# Nanobody mutations against a Marinomonas STAS domain-containing protein

The target was a STAS domain-containing protein from an unclassified Marinomonas.

Target sequence: MMVLAEQERMICVKGDYTPTDLMGFHAQLDQCLAGLSKPKDLDLTHLQGSDSGLITLLLSFQRHANENQWQVKLINASDGIKGLIELSQLNEFFTLVEEDKPSLSSSL

Starting nanobody, numbered sequentially along the chain: DVQLVESGGGLVQPGGSLRLSCAASESTISPYIMAWYRQGPGEQRELVAVIGKKGGIFYADSVKGRFTISRDNAKNMVYLLMSNLRPEDTAVYYCNRFGRKPWGQGTQVTVSS

Nothing was tested at the bench, so all structures and binding outcomes are model predictions.

## Aromatic and aliphatic contacts across the CDRs

Round 1 mutated the binder from I to V at position 33 and K to E at position 53, yielding a design predicted to grip the target far less firmly than the parent sequence. In the parent, I33 of CDR1 rested on target F93, and K53 of CDR2 touched target E92 and shared a backbone hydrogen bond with it. The mutant could not be placed reliably. A shorter side chain at F93, repulsion from E92, or both may have been responsible.

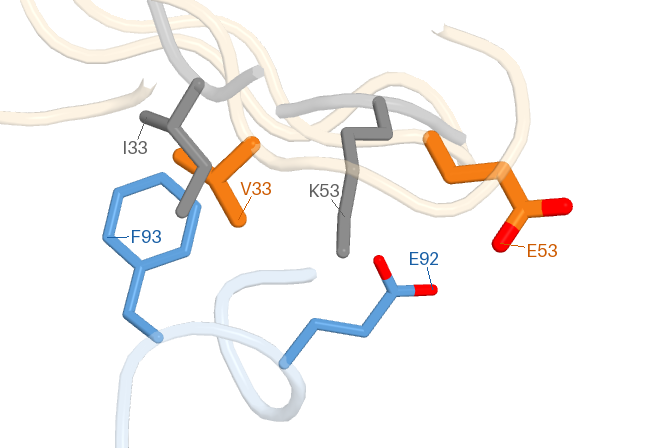
I to V at position 33 and K to E at position 53 near target E92 and F93, with old side chains gray, new ones orange and target residues blue. Each close-up shows one of several predicted models, with close polar atoms joined by dashes; some don't hold up in repeat predictions, and the text doesn't count them.

Round 2 combined I to N at position 33 with F to N at position 58, and predicted binding fell sharply. Binder F58 in CDR2 had lain against target S52, I55, T56, L59 and L90. No dependable pose emerged, plausibly because two small amides covered the nonpolar surfaces poorly.

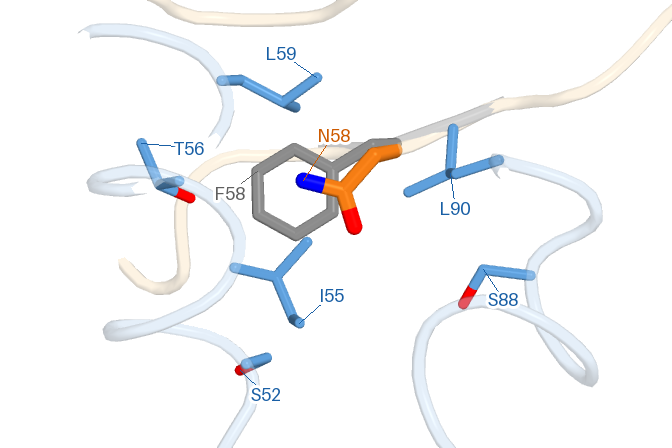
F to N at position 58, with target S52, I55, T56, L59, S88 and L90.

The round 3 mutant, F to Y at position 98 plus G to E at position 99, looked like a large step backward in the model. In CDR3, F98 had contacted target L59, Q62, R63 and F93, while G99 made a backbone-to-backbone hydrogen bond with target E67. The mutant's pose was uncertain. The added hydroxyl may have fitted badly, or the new acid may have repelled E67.

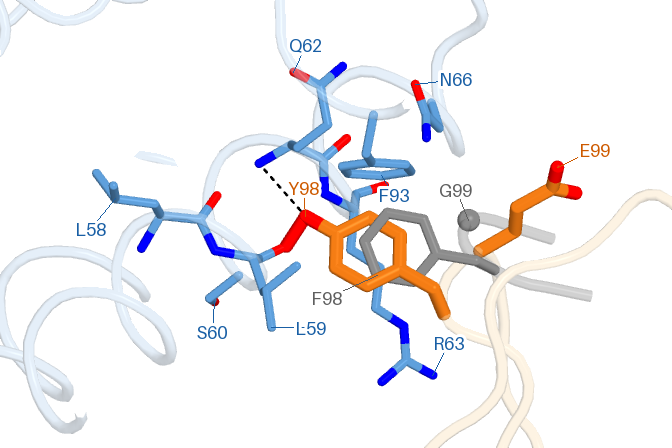
F to Y at position 98 and G to E at position 99, with target L59, Q62, R63, N66 and F93 among the residues drawn.

In round 4, K to D at position 53 and F to H at position 98 gave a much weaker predicted grip. The model found no convincing complex. An acid again faced target E92, and a smaller, more polar ring faced target L59 and F93, so either change could have been costly.

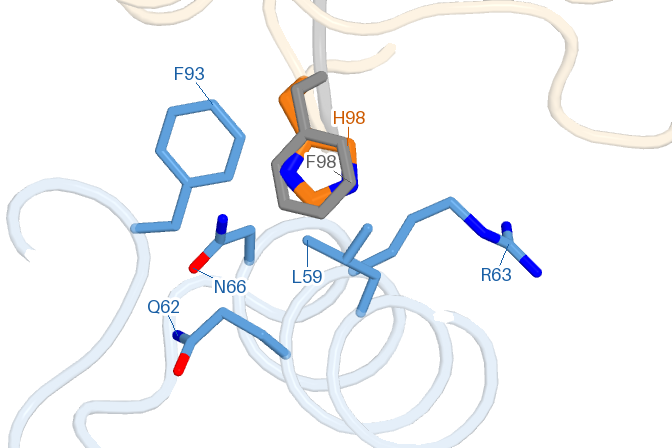
F to H at position 98, with target L59, Q62, R63, N66 and F93.

Round 5 tested F to L at position 98 alone, and computed binding dropped steeply. Leucine kept the site nonpolar but gave no reliable pose. This suggested that the surface formed by target L59, Q62, R63 and F93 needed the size and flat shape of the phenyl ring.

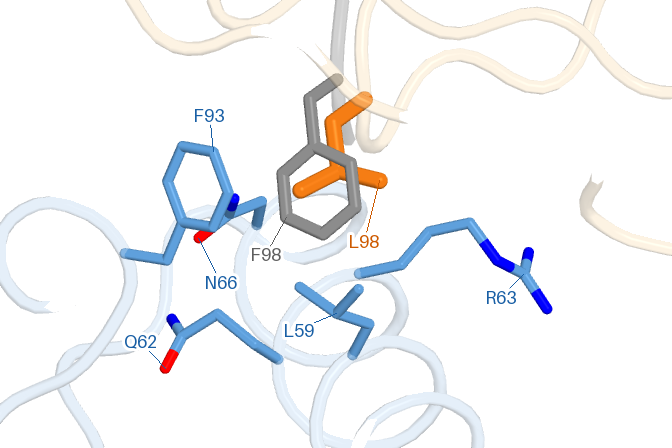
F to L at position 98, with target L59, Q62, R63, N66 and F93.

## The CDR2 surface and neighboring loops

The round 6 mutant, F to H at position 58 plus R to Y at position 100, was a predicted improvement and became the parent sequence. Binder H58 retained all the neighbors of F58 and added hydrogen bonds to target T56, including its backbone. Binder R100 had only grazed target E67, and Y100 had no persistent contact. A ring that could both pack and hydrogen-bond offered a plausible explanation, although the two mutations were not separated.

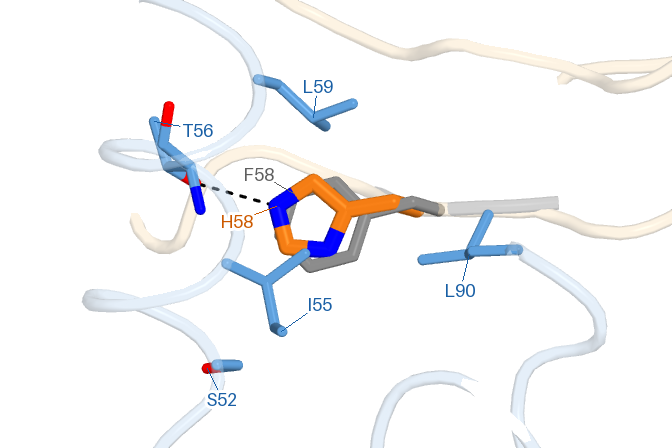
F to H at position 58, with target S52, I55, T56, L59 and L90.

In round 7, V to T at position 50 yielded a binder expected to hold the target far less firmly than the parent. Binder V50 had sat against target F93, and the mutant had no trustworthy pose. Since threonine resembles valine in shape, the likely cause was a hydroxyl replacing a methyl group at a nonpolar contact.

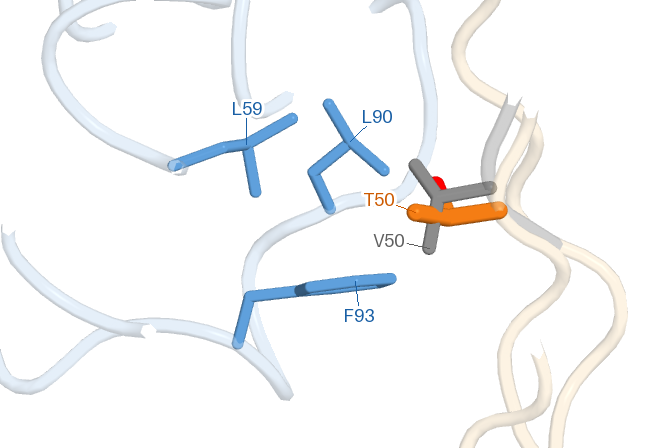
V to T at position 50, with target L59, L90 and F93.

Round 8 paired P to T at position 31 with K to R at position 53, and predicted binding rose. Both were carried forward. Neither residue at position 31 touched the target consistently, whereas R53 kept the backbone hydrogen bond to target E92 and gained a salt bridge with it. The charge pair probably helped, though an indirect effect of binder T31 could not be excluded.

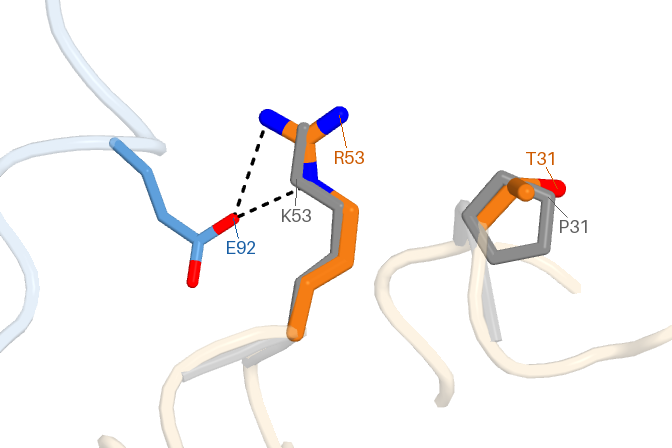
K to R at position 53 and P to T at position 31, with target E92.

The round 9 mutant, G to N at position 52 plus G to T at position 99, appeared to be a major setback for modelled binding. Binder G52 had brushed target E92 and F93, and G99 had bonded to the backbone of target E67. No pose was well supported. The new side chains may have crowded the interface or disfavored loop shapes that glycine allows.

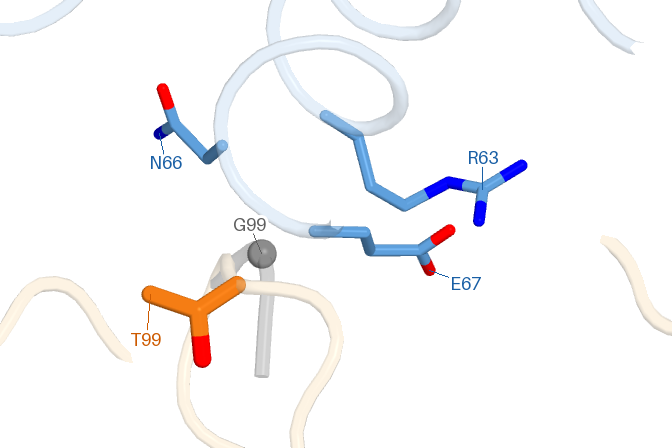
G to T at position 99, laid onto the earlier design's pose, with target R63, N66 and E67.

In round 10, G to F at position 52 with G to T at position 99 produced a far looser predicted grip. The complex again could not be placed with confidence. Because this mutant shared T99 with the previous one, it remained unclear whether binder position 52 could accept a side chain.

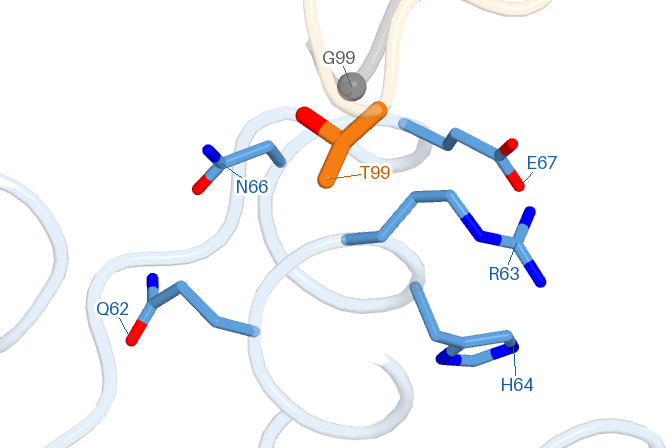
G to T at position 99, laid onto the earlier design's pose, with target Q62, R63, H64, N66 and E67.

## CDR1 and CDR2 around target L90 to F93

Round 11 changed only I to L at position 33, and computed binding went up, so the mutant became the parent. Both residues lay against target E92 and F93, and the contacts therefore did not explain the gain. Leucine branches farther from the backbone and may simply have fitted better.

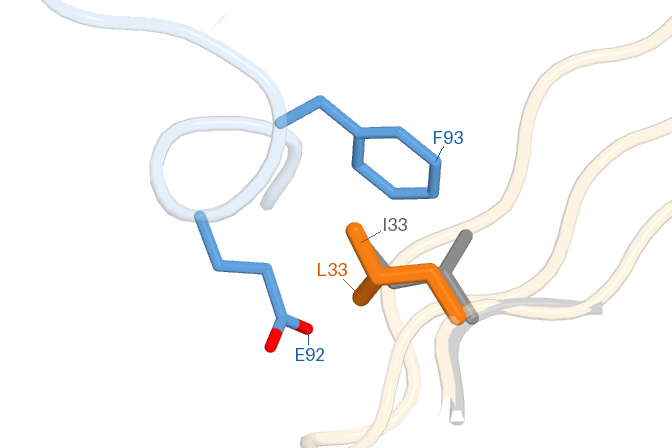
I to L at position 33, with target E92 and F93.

The round 12 mutant, L to I at position 33 plus H to F at position 58, was a predicted step backward. Binder I33 still touched target E92 and F93. Binder F58 covered the same patch as H58 but could not hydrogen-bond to target T56, and binder V50 lost its contact with target L59. Isoleucine had already proved less favorable than leucine in the model, so the cost of removing histidine remained uncertain.

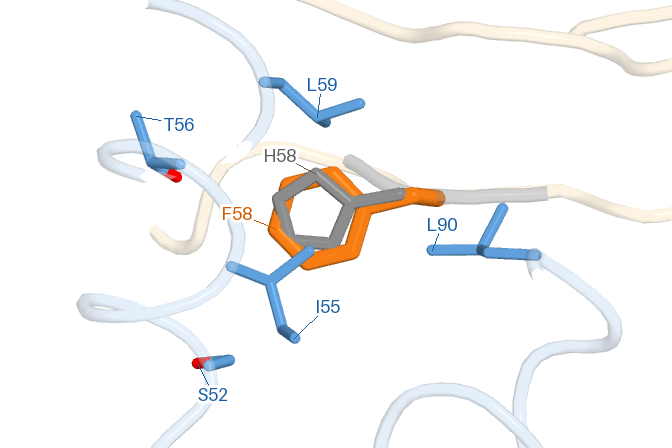
H to F at position 58, with target S52, I55, T56, L59 and L90.

In round 13, L to M at position 33 and G to T at position 56 yielded a binder predicted to grip much less firmly than the parent. Binder G56 had lightly touched target S88, Q89 and L90, and the mutant gave no dependable pose. Threonine may have lacked room there, or the flexible methionine may have fitted target E92 and F93 less well.

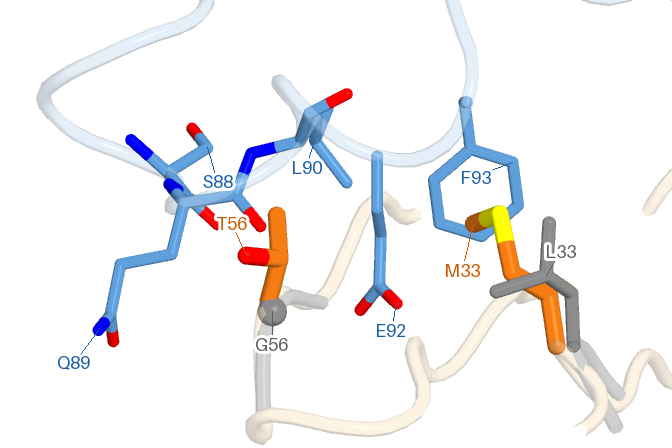
L to M at position 33 and G to T at position 56, laid onto the earlier design's pose, with target S88, Q89, L90, E92 and F93.

## Backbone hydrogen bonds of CDR2 and CDR3

Round 14 introduced R to N at position 53 and G to N at position 99, and predicted binding declined sharply. Binder N53 kept the backbone hydrogen bond to target E92 but lost the salt bridge. Binder N99 leaned on target N66 instead of bonding to E67. Binder R97 and F98 gained backbone hydrogen bonds to target R63, while binder N96 lost its hydrogen bond to that residue. The new contacts apparently did not offset the losses.

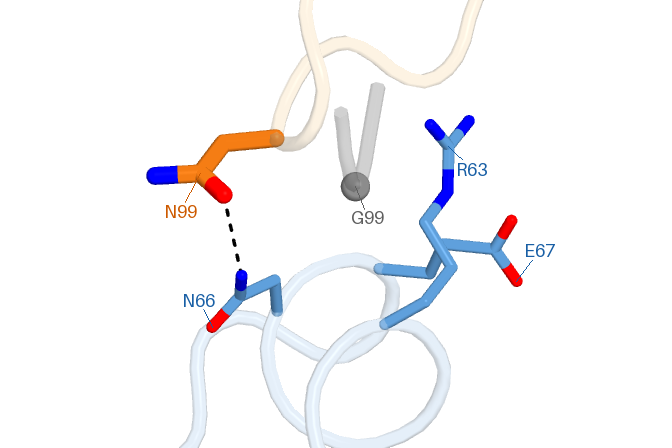
G to N at position 99, with target R63, N66 and E67.

The round 15 mutant, I to V at position 57 plus H to Y at position 58, looked far poorer in the model. Binder V57 preserved the backbone-to-backbone hydrogen bond to target S88. Binder Y58 covered the same patch as H58, still bonded to target T56, and added hydrogen bonds to the backbones of target S52 and T56. These contacts did not account for the decline, and showed that more hydrogen bonds need not mean stronger predicted binding.

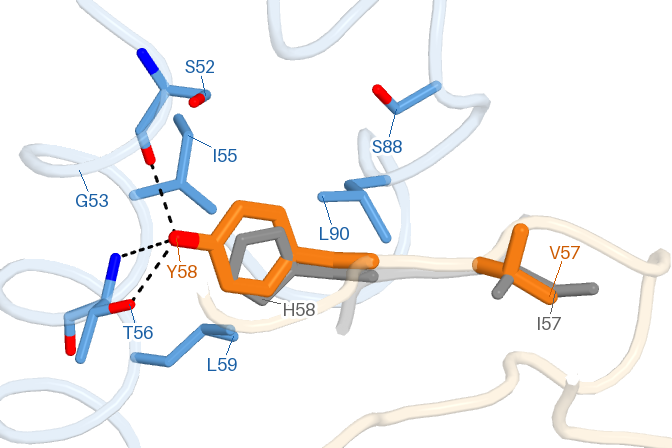
H to Y at position 58 and I to V at position 57, with target S52, G53, I55, T56, L59, S88 and L90.

In round 16, I to W at position 57 with G to S at position 99 gave a much weaker predicted hold. Binder W57 retained the backbone bond to target S88, and binder K64 gained a hydrogen bond to target S52. Even the small S99 traded the bond to target E67 for contact with N66. That loss may have mattered, though the bulky tryptophan could also have contributed.

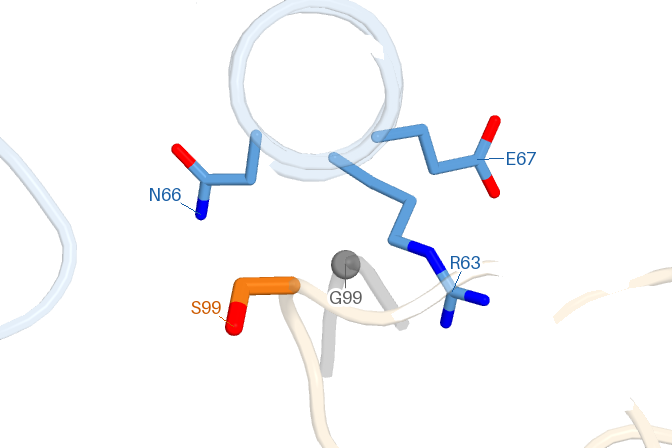
G to S at position 99, with target R63, N66 and E67.

Round 17 combined G to Q at position 99 with Y to W at position 100, and computed binding went down. Binder Q99 likewise touched target N66 and lost the bond to E67. By this stage parent Y100 had a backbone hydrogen bond to target R63, which W100 kept. Binder R97 and F98 gained backbone hydrogen bonds to target R63 and N66, respectively, suggesting that CDR3 had settled into a less favorable arrangement.

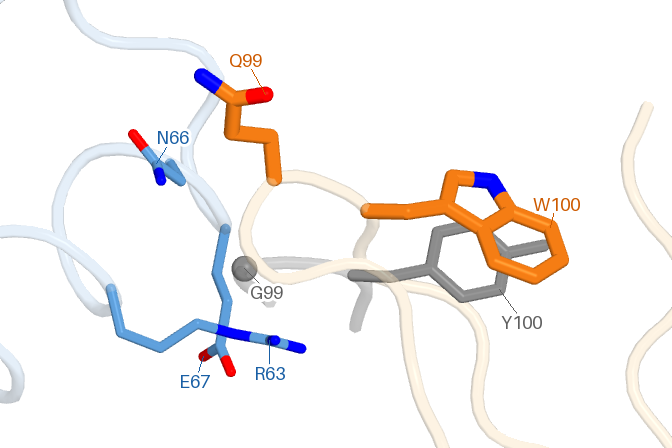
Y to W at position 100 and G to Q at position 99, with target R63, N66 and E67.

## The interface as a whole

The best design came from round 11 and carried T31, L33, R53, H58 and Y100. It was predicted to bind far better than the starting nanobody, with a confidently modelled interface.

Final sequence: DVQLVESGGGLVQPGGSLRLSCAASESTISTYLMAWYRQGPGEQRELVAVIGRKGGIHYADSVKGRFTISRDNAKNMVYLLMSNLRPEDTAVYYCNRFGYKPWGQGTQVTVSS

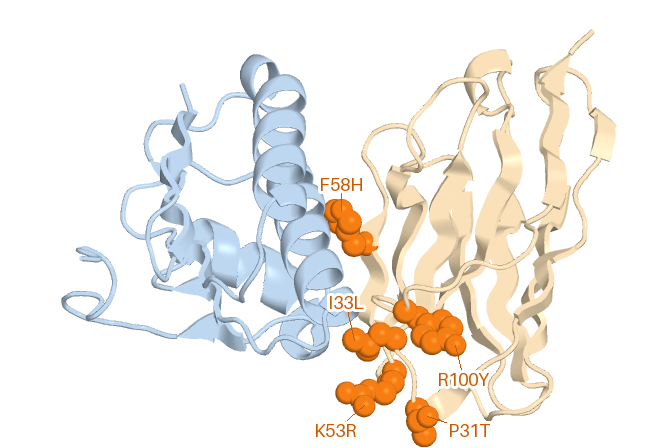
The whole final complex, with the target pale blue, the binder pale orange and side chains that differ from the start as orange spheres.

The predictions favored nonpolar cover over target L59 and F93, supplied by binder L33, V50 and F98, with framework L47 also on L59. Single mutations supported leucine over isoleucine at position 33, valine over threonine at 50, and phenylalanine over leucine at 98. Paired mutations pointed less conclusively to arginine at binder position 53, opposite target E92, and to histidine at 58, which packed against the target while bonding to T56. Binder Y37, N96, F98, Y100 and W103 surrounded target R63, and binder I57 and G99 paired with the backbones of target S88 and E67.

The predictions argued against acids facing target E92, polar replacements over target F93, and side chains at binder position 99. Every replacement of G99 accompanied weaker predicted binding, although always alongside another mutation. The same caveat applied to binder G52, G56 and I57, which were also best left unchanged on this evidence.